The starting design is an antibody Fv directed at cystatin-B, a cysteine protease inhibitor, from a percomorph fish. It sits across a helix and a neighbouring loop of the target, with the heavy chain making most of the contacts. All structures and outcomes here are computed rather than measured, so read every effect on binding as a prediction.

Target: MPNQTHRCCGGTSEVKPADQKIQDIADSVKSQVEEKAGKKYCKFLVKSYKSQVVAGTNFFMKVSVSLKEDHIHVRVFQGLPHTGGALEVHGLQESKSHHDPIEYF

Starting design: VH: EVQLQQSGAELVKPGASVKLSCTASGFSIRVHQIHWVKQRPEQGLEWIGRIDLSEDYLKYDPKFQGKATITADTSSNAAYLQLSSLTSEDTAVYFCARIDTRSAYWGQGTLVTVSS VL: DIVLTQSPASLAVSLGQRATISCRASESVYYRGKNLLHWYQQKPGQPPKLLIYRASNLESGIPTRFSGSGSRTDFTLTINPVEADDVATYYCQQLKSALFAFGGGTKLEIK

Co-folded model of the target and the binder:
Amino acid sequence: MPNQTHRCCGGTSEVKPADQKIQDIADSVKSQVEEKAGKKYCKFLVKSYKSQVVAGTNFFMKVSVSLKEDHIHVRVFQGLPHTGGALEVHGLQESKSHHDPIEYF
Amino acid sequence: EVQLQQSGAELVKPGASVKLSCTASGFSIRVHQIHWVKQRPEQGLEWIGRIDLSEDYLKYDPKFQGKATITADTSSNAAYLQLSSLTSEDTAVYFCARIDTRSAYWGQGTLVTVSS
Amino acid sequence: DIVLTQSPASLAVSLGQRATISCRASESVYYRGKNLLHWYQQKPGQPPKLLIYRASNLESGIPTRFSGSGSRTDFTLTINPVEADDVATYYCQQLKSALFAFGGGTKLEIK
């Protein structure tokens, strides 16, 4: 179970700027997201994210998906390493802007 | 497209060591595990071990402790399998694979032949 | 850790008939609502090919005549109808334990 000292709603971390690891995660699940959304994205750049420890880790990512700065929020679960560390898209919120805060979903 | 490209066949002498490579394209080994699997001629699949760079996690089947060493390099996006103190029992095809609970992608395999 | 026992070790099936391959695990491979067991097909000179992931999910591009069933410790791969292209060795793999293990394989032949 999560044990975090500094959380916002639902036991998530503070918002963090994107790093290479989170971008690699986004890139590896891009096709799962596109399948769920029913569309292809020409841009798939993570702007920021929150994390949550849950027998594995949930990543709640703010992703820029167009040159017009359309955004989506994506929840990706990463499993524990001993089970293979699979990356699974567990949620998607479309029609976001860069101003929309990352919330639990 | 996810691909794993393995190094070419090796012919080596008993007692030597060999290092096999597995280069990933279409994904980053920084966030996916790479597994190694042995298959002797006419035999089944034997899991050797795995490397997970994101969690600094490395696991071997006890049968391969001391025989196999798995490493990886994010700059080349490649994983490696080193086999030491080779014997005829090490003659096999060695596969690298990206395996998790949703998917499995395999390299083409590398034949290692140990002969005197 | 978790041992997988496949049966039979080999079978011969007539074209158009049903083939049934069993994989039994020494302990449950159930984890967080899912059975962590894969099925592979391997033809000589080729790497294994994923057919079924998590016991019952058909991999993209695999014909619907392949199906997987079972849970926890007892799993079945069914090929119906069997076609000539299905001559291969089939392996199950568990992903529940820290040591990923394969079954011993089942060789399918026509006749």
């Amino acid at each position: 179970m999560p044990n975090q000292t500094h959380r916002c709603c639902g036991g998530t971390s503070e918002v963090k700027p994107a790093d290479q690891k989170i971008q690699d995660i986004a890139d590896s699940v891009k096709s799962q997201v596109e399948e769920k959304a029913g569309k292809k994205y020409c841009k798939f750049l993570v702007k920021s994210y929150k994390s949550q420890v849950v027998a594995g880790t949930n990543f709640f990512m703010k992703v820029s998906v167009s040159l017009k700065e359309d955004h989506i929020h994506v929840r990706v679960f990463q499993g524990l390493p001993h089970t293979g560390g699979a990356l699974e898209v567990h949620g998607l919120q479309e029609s976001k802007s860069h101003h929309d805060p990352i919330e639990y979903f | 497209e996810v691909q794993l490209q393995q190094s070419g066949a090796e012919l080596v002498k008993p007692g030597a060591s060999v290092k096999l490579s597995c280069t990933a394209s279409g994904f980053s080994i920084r966030v996916h595990q790479i597994h190694w699997v042995k298959q002797r001629p006419e035999q089944g699949l034997e899991w050797i071990g795995r490397i997970d760079l994101s969690e600094d996690y490395l696991k071997y089947d006890p049968k391969f402790q001391g025989k196999a060493t798995i490493t990886a390099d994010t700059s080349s996006n490649a994983a490696y399998l080193q086999l030491s103190s080779l014997t005829s029992e090490d003659t096999a095809v060695y596969f690298c694979a990206r395996i998790d609970t949703r998917s499995a992608y395999w390299g083409q395999g590398t034949l290692v032949t140990v002969s005197s | 850790d978790i041992v997988l026992t496949q049966s039979p070790a080999s079978l011969a099936v007539s074209l158009g008939q049903r083939a049934t391959i069993s994989c039994r695990a020494s302990e449950s491979v159930y984890y967080r609502g899912k059975n962590l067991l894969h099925w592979y097909q391997q033809k000589p000179g080729q790497p294994p090919k994923l057919l079924i992931y998590r016991a019952s999910n058909l991999e993209s591009g695999i014909p619907t005549r392949f199906s997987g069933s079972g849970s926890r410790t007892d799993f079945t791969l069914t090929i119906n109808p069997v076609e000539a292209d299905d001559v291969a060795t089939y392996y199950c793999q568990q992903l529940k334990s820290a040591l990923f293990a394969f079954g011993g394989g089942t060789k399918l032949e026509i006749k």

Residues are numbered sequentially along each chain, not by an antibody scheme. Binder residues are marked heavy or light; unmarked residues are the target's.

Heavy CDR1 lies along the helix, where heavy S28 hydrogen-bonds to D24 and heavy R30 forms a salt bridge with it. At the loop, heavy Q33 and heavy R50 hydrogen-bond to the backbone, heavy E55 and heavy Y57 rest against P81, and light Y31 and light F100 meet T83. Just beyond, heavy R102 and light R54 reach E88.

## Step 1: Heavy 102

How does R to W at heavy position 102 affect binding?

Prediction: Neutral; binding is essentially unaltered, and the starting design remains the parent, the best so far against which each step is judged. Both side chains lie against E88, and tryptophan adds a hydrogen bond, perhaps offsetting the lost charge attraction.

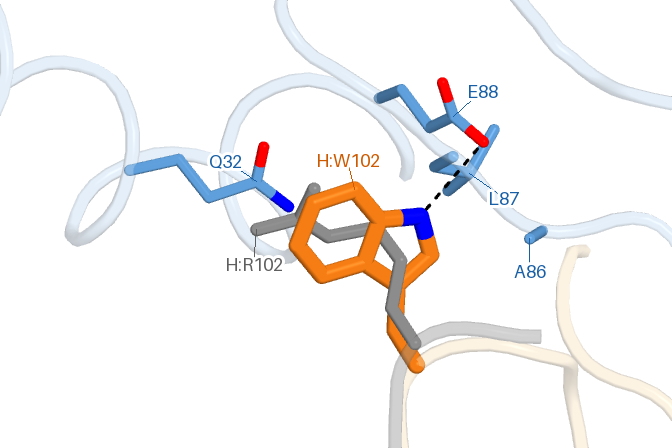
R to W at heavy position 102, with the old side chain gray, the new one orange, and target Q32, A86, L87 and E88 blue. Dashes in these pictures mark polar contacts in a single prediction; the text follows the consensus of the predictions, so the two can differ.

## Step 2: Heavy 28

Is binding diminished by S to M at heavy position 28?

Prediction: Yes, diminished, so the parent stays. Serine touches D24 and hydrogen-bonds to it. The methionine variant cannot be placed reliably on the target, leaving no new contacts to explain the drop.

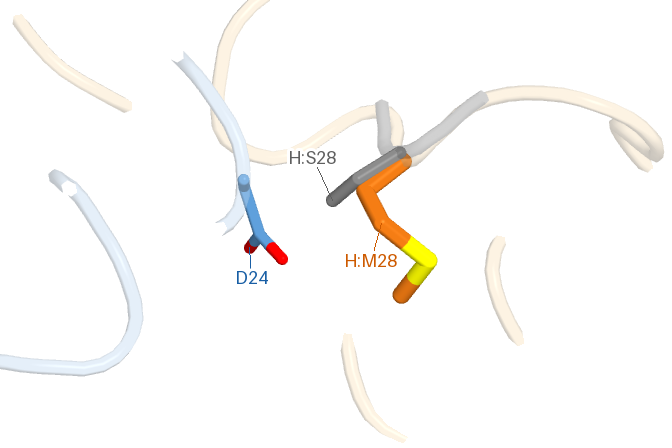
S to M at heavy position 28, with target D24.

## Step 3: Heavy 33, light 99

Do Q to L at heavy position 33 and L to P at light position 99 make a better binder?

Prediction: No, a worse one, and neither is kept. In the parent, heavy Q33 hydrogen-bonds to the P81 backbone and touches G84, while light L99 has no consistent contact. The variant's placement is uncertain. Leucine cannot supply that hydrogen bond and proline may distort light CDR3, so either could be responsible.

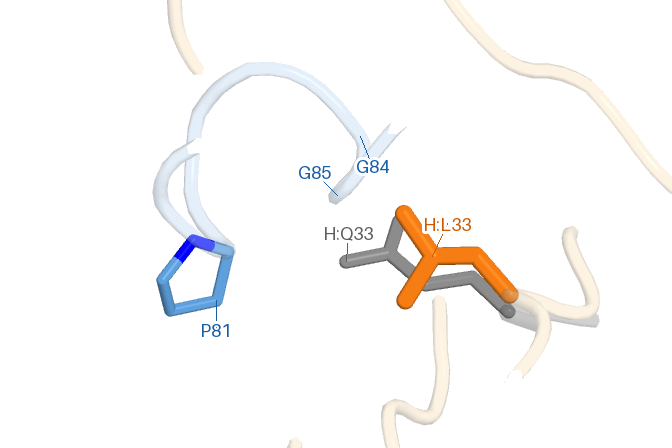
Q to L at heavy position 33, overlaid on the parent's pose, with target P81, G84 and G85.

## Step 4: Light 100

Is it fair to say that the variant with F to W at light position 100 outperforms the parent?

Prediction: Yes; it outperforms the parent and replaces it. Phenylalanine touches only T83, whereas tryptophan covers T83 and G84 and hydrogen-bonds to the H82 backbone. Its larger ring and NH donor probably suit this exposed stretch of backbone. Elsewhere, heavy S54 gains a hydrogen bond to K21 and heavy T101 meets T83, while heavy Y57 leaves H82.

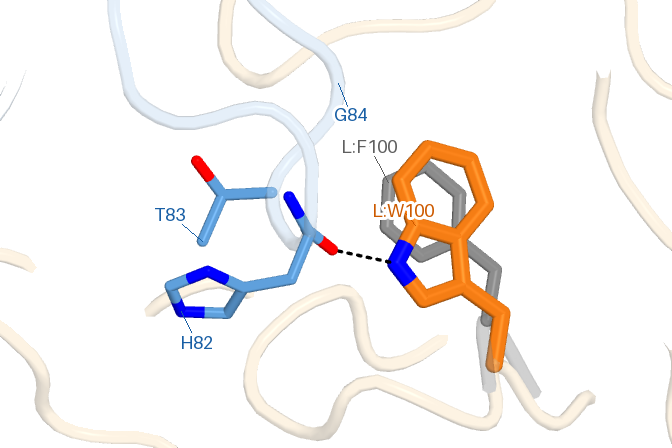
F to W at light position 100, with target H82, T83 and G84.

## Step 5: Heavy 28, light 31

Could you say whether S to R at heavy position 28, with Y to D at light position 31, improves affinity?

Prediction: Yes, modelled affinity improves, and both are carried forward. The contacts do not explain why: heavy R28 stays against D24 without serine's hydrogen bond, and light D31 gives up tyrosine's contact with T83. Attraction between arginine and the acidic D24 is plausible, but neither substitution is tested alone.

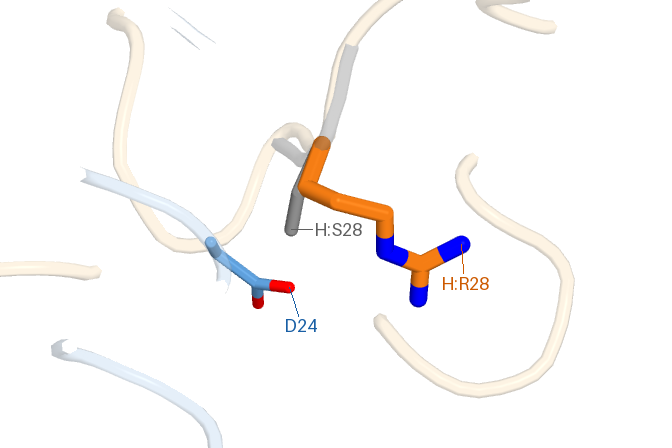
S to R at heavy position 28, with target D24.

## Step 6: Light 54

What is the effect of R to Y at light position 54?

Prediction: Unfavourable; binding suffers, and the parent stands. Arginine by now only grazes E88, and tyrosine finds no lasting partner. Heavy T101 gains contact with E88, but heavy S54 loses its bond to K21 and heavy D100 leaves G84 and A86. The cost may lie in these shifts or in removing positive charge near E88.

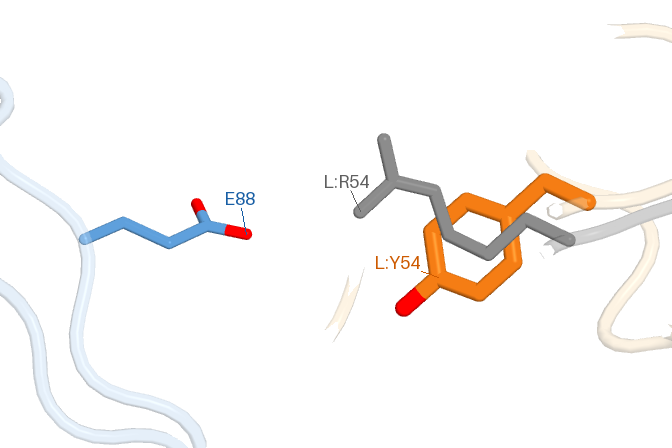
R to Y at light position 54, with target E88.

## Step 7: Heavy 102, light 98

Is binding diminished by R to K at heavy position 102 together with A to V at light position 98?

Prediction: Yes, diminished, and both are dropped. Lysine lies against E88 as arginine does, and valine meets H82 more fully than alanine. The only loss is between heavy V31 and L87, so the contacts offer little explanation.

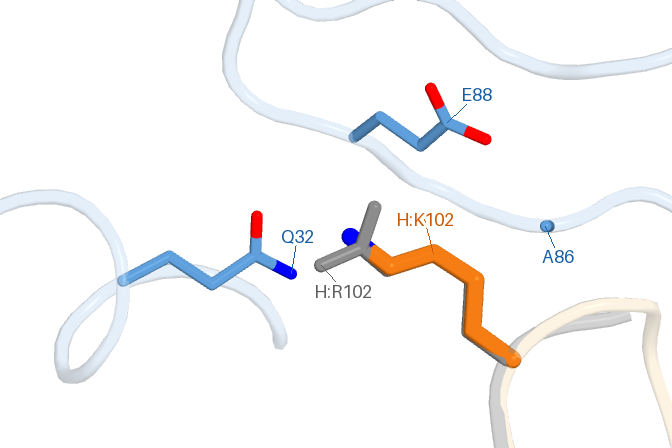
R to K at heavy position 102, with target Q32, A86 and E88.

## Step 8: Heavy 29, 55 and 102

Do three heavy substitutions, I to V at position 29, E to W at position 55 and R to W at position 102, make a better binder?

Prediction: Yes, they do, and this becomes the parent. Where glutamate touches only P81, heavy W55 spreads over G56, Q78, L80 and P81 and hydrogen-bonds to the G79 backbone. Heavy W102 adds its bond to E88, a change that is neutral alone in step 1, and heavy position 29 makes no regular contact either way. A broad ring plausibly suits the patch around P81, but the gain belongs to the three together.

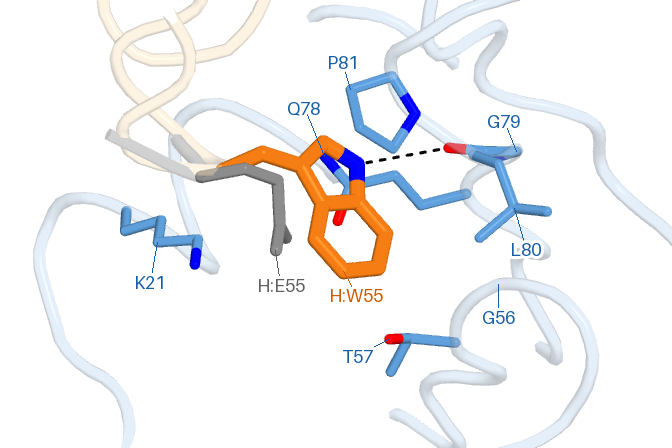
E to W at heavy position 55, with target G56 and Q78 to P81.

## Step 9: Heavy 28, light 32

Does the variant with R to L at heavy position 28 and R to K at light position 32 outperform the parent?

Prediction: No; it underperforms by a wide margin and is discarded. Leucine still touches D24 but offers it no opposite charge. Lysine merely brushes A55, losing arginine's bond to that backbone. Heavy R30 also loses its packing against Q20 and K21, as does heavy H32 against target S28, suggesting a looser seat on the helix.

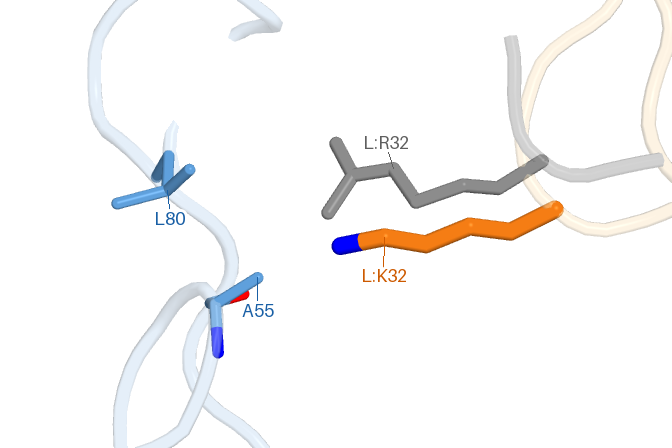
R to K at light position 32, with target A55 and L80.

## Step 10: Heavy 50

Can you tell whether R to Y at heavy position 50 improves affinity?

Prediction: No, modelled affinity drops sharply, so arginine stays. It bonds to the backbone of both P81 and H82 and leans on H82, while tyrosine keeps only the P81 bond. Light A98 picks up H82, but heavy-chain contacts with Q20, Q78 and G84 are lost. A rigid ring probably cannot span this backbone as arginine's several donors do.

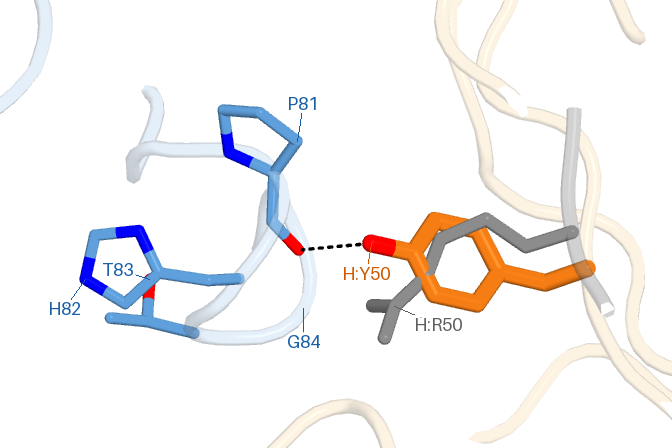
R to Y at heavy position 50, with target P81 to G84.

## Step 11: Light 34

How would you characterise the effect of K to N at light position 34?

Prediction: Neutral; binding is about the same, and the parent is retained. Asparagine gives up lysine's salt bridge with E88, and light R32 loses its bond to A55. Both may be worth little because water competes for these polar groups.

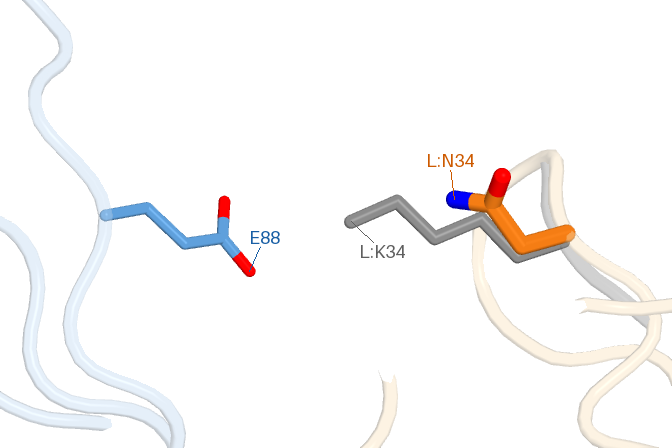
K to N at light position 34, with target E88.

## Step 12: Heavy 57 and 101

Is binding diminished by Y to G at heavy position 57 plus T to S at heavy position 101?

Prediction: Yes, greatly diminished, and neither is kept. Glycine removes the ring resting on P81, while serine trades threonine's packing against T83 for a hydrogen bond between backbones. Heavy R50 loses both its bonds to the loop, and heavy V31 leaves L87. The tyrosine may help position heavy R50, though the paired change leaves that open.

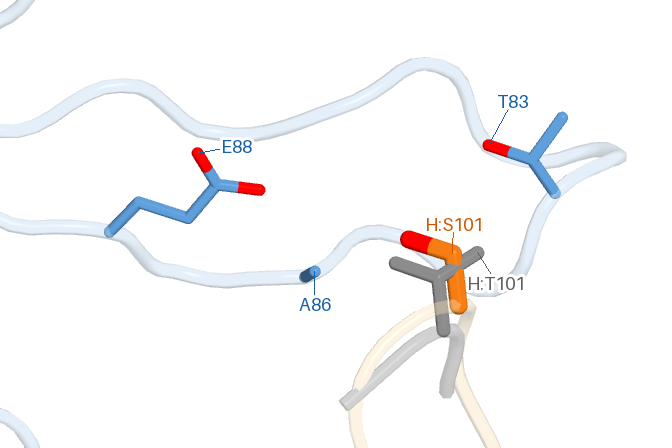
T to S at heavy position 101, with target T83, A86 and E88.

## Step 13: Light 32

Does R to S at light position 32 make a better binder?

Prediction: No, it is much the same, and the parent stays. Serine loses arginine's hydrogen bond to the A55 backbone and puts nothing in its place. As in step 11, that bond seems dispensable, so its loss alone is unlikely to explain step 9.

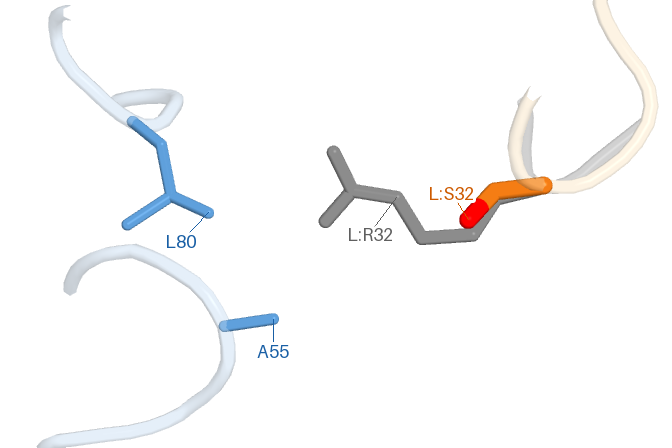
R to S at light position 32, with target A55 and L80.

## Step 14: Heavy 30, light 36 and 95

Is it fair to say that R to K at heavy position 30, with L to F at light positions 36 and 95, outperforms the parent?

Prediction: No; the variant falls far short and is set aside. Lysine keeps K21 but loses Q20 and the salt bridge with D24. The phenylalanines mirror the leucines, light F36 resting on T83 and light F95 skimming H82 and T83. Heavy R50 loses its P81 bond, and heavy CDR3 loses packing on T83 and G84. A weakened helix anchor and crowding at the loop could both contribute.

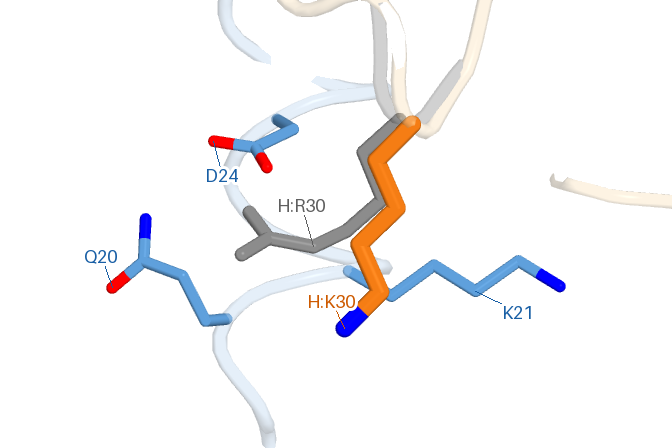
R to K at heavy position 30, with target Q20, K21 and D24.

## Step 15: Heavy 30, 54 and 55

Could you say whether affinity improves with R to F at heavy position 30, S to T at heavy position 54 and W to Y at heavy position 55?

Prediction: No, computed affinity falls steeply, and the parent stands. Phenylalanine keeps only K21, again giving up Q20 and the D24 salt bridge. Threonine touches Q78 but lacks serine's hydrogen bonds to K21 and Q78. Tyrosine bonds to T57 and the Q78 and G79 backbone, yet no longer covers G56 or L80. Packing on target S28 and T83 also thins. The new bonds apparently fail to repay these combined losses.

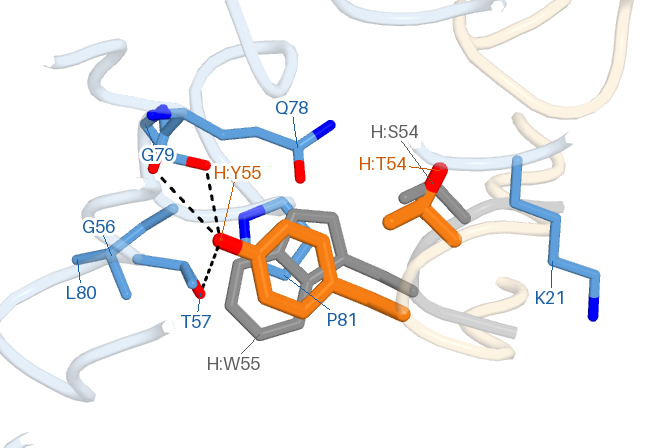
W to Y at heavy position 55 and S to T at heavy position 54, with target K21, G56, T57 and Q78 to P81.

## Step 16: Heavy 57

What does Y to R at heavy position 57 do to binding?

Prediction: Unfavourable; binding suffers, and tyrosine is kept. Arginine makes only glancing contact with P81, and heavy R50 loses its bond to H82. Together with step 12, this suggests that an aromatic ring against the proline steadies the neighbouring hydrogen bonds.

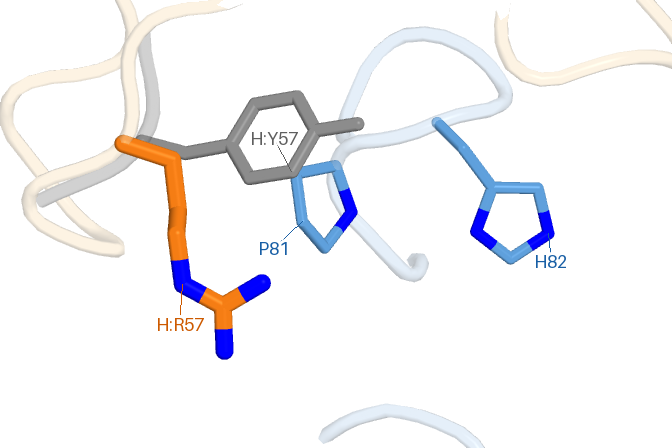
Y to R at heavy position 57, with target P81 and H82.

## Step 17: Heavy 102

Is binding diminished by W to N at heavy position 102?

Prediction: No, it is about level, and the parent is unchanged. Asparagine keeps a hydrogen bond to E88 without tryptophan's packing. Heavy H32 gains L87, while light R32 loses its A55 bond. Bulk appears unnecessary here.

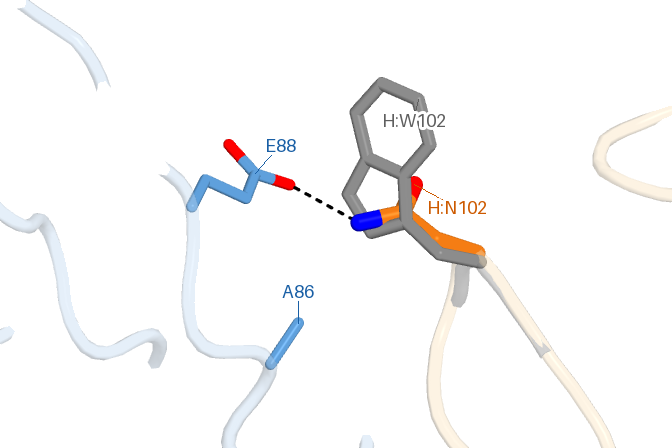
W to N at heavy position 102, with target A86 and E88.

## Step 18: Heavy 50, light 36 and 95

Do R to S at heavy position 50, L to I at light position 36 and L to F at light position 95 make a better binder?

Prediction: No, a worse one, and none is kept. Serine loses all of arginine's contacts with P81 and H82. Light I36 and heavy T101 leave T83, and the bond to A55 goes, although light F95 settles on T83 and heavy Y57 reaches H82. Losing the arginine is a plausible cost, as in step 10, but the three effects cannot be separated.

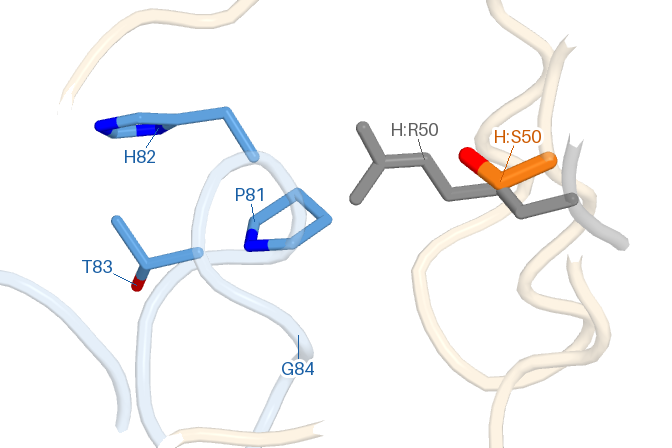
R to S at heavy position 50, with target P81 to G84.

## The resulting design

The best design is the one from step 8, predicted to bind far better than the start. It carries light W100 from step 4, heavy R28 and light D31 from step 5, and heavy V29, heavy W55 and heavy W102 from step 8.

Final design: VH: EVQLQQSGAELVKPGASVKLSCTASGFRVRVHQIHWVKQRPEQGLEWIGRIDLSWDYLKYDPKFQGKATITADTSSNAAYLQLSSLTSEDTAVYFCARIDTWSAYWGQGTLVTVSS VL: DIVLTQSPASLAVSLGQRATISCRASESVYDRGKNLLHWYQQKPGQPPKLLIYRASNLESGIPTRFSGSGSRTDFTLTINPVEADDVATYYCQQLKSALWAFGGGTKLEIK

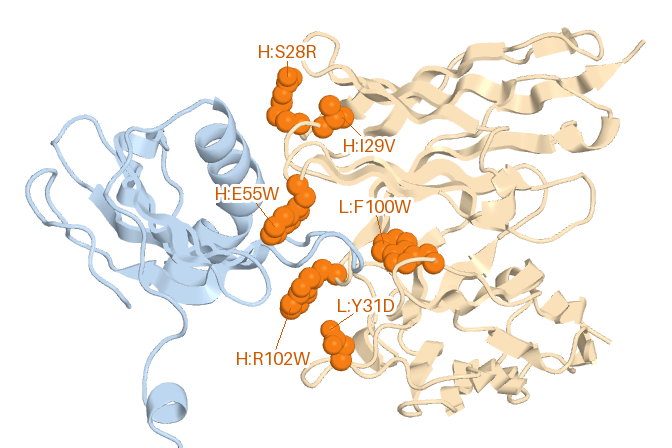
The final complex, with the target pale blue, the binder pale orange, and side chains that differ from the start as orange spheres.

## What this target wants

At the target's loop from G79 to G84, the predictions favour aromatic surfaces and hydrogen-bond donors that reach the backbone. Single substitutions support arginine at heavy 50, tyrosine at heavy 57 and tryptophan at light 100. Tryptophan at heavy 55 fits the same pattern, though it is tested only in combination.

At the helix, they favour arginines at heavy 28 and heavy 30 beside D24, and serine at heavy 54 bonding to K21. This evidence also comes from combined substitutions and is less certain.

The edges look more tolerant. Heavy 102 accepts arginine, tryptophan or asparagine, light 32 accepts serine, and light 34 accepts asparagine, although light 54 prefers arginine to tyrosine.

The predictions argue against replacing heavy R50, removing the ring at heavy 57, or giving up the salt bridge from heavy R30 to D24. Every variant that does one of these is expected to bind less well, even when it gains contacts elsewhere.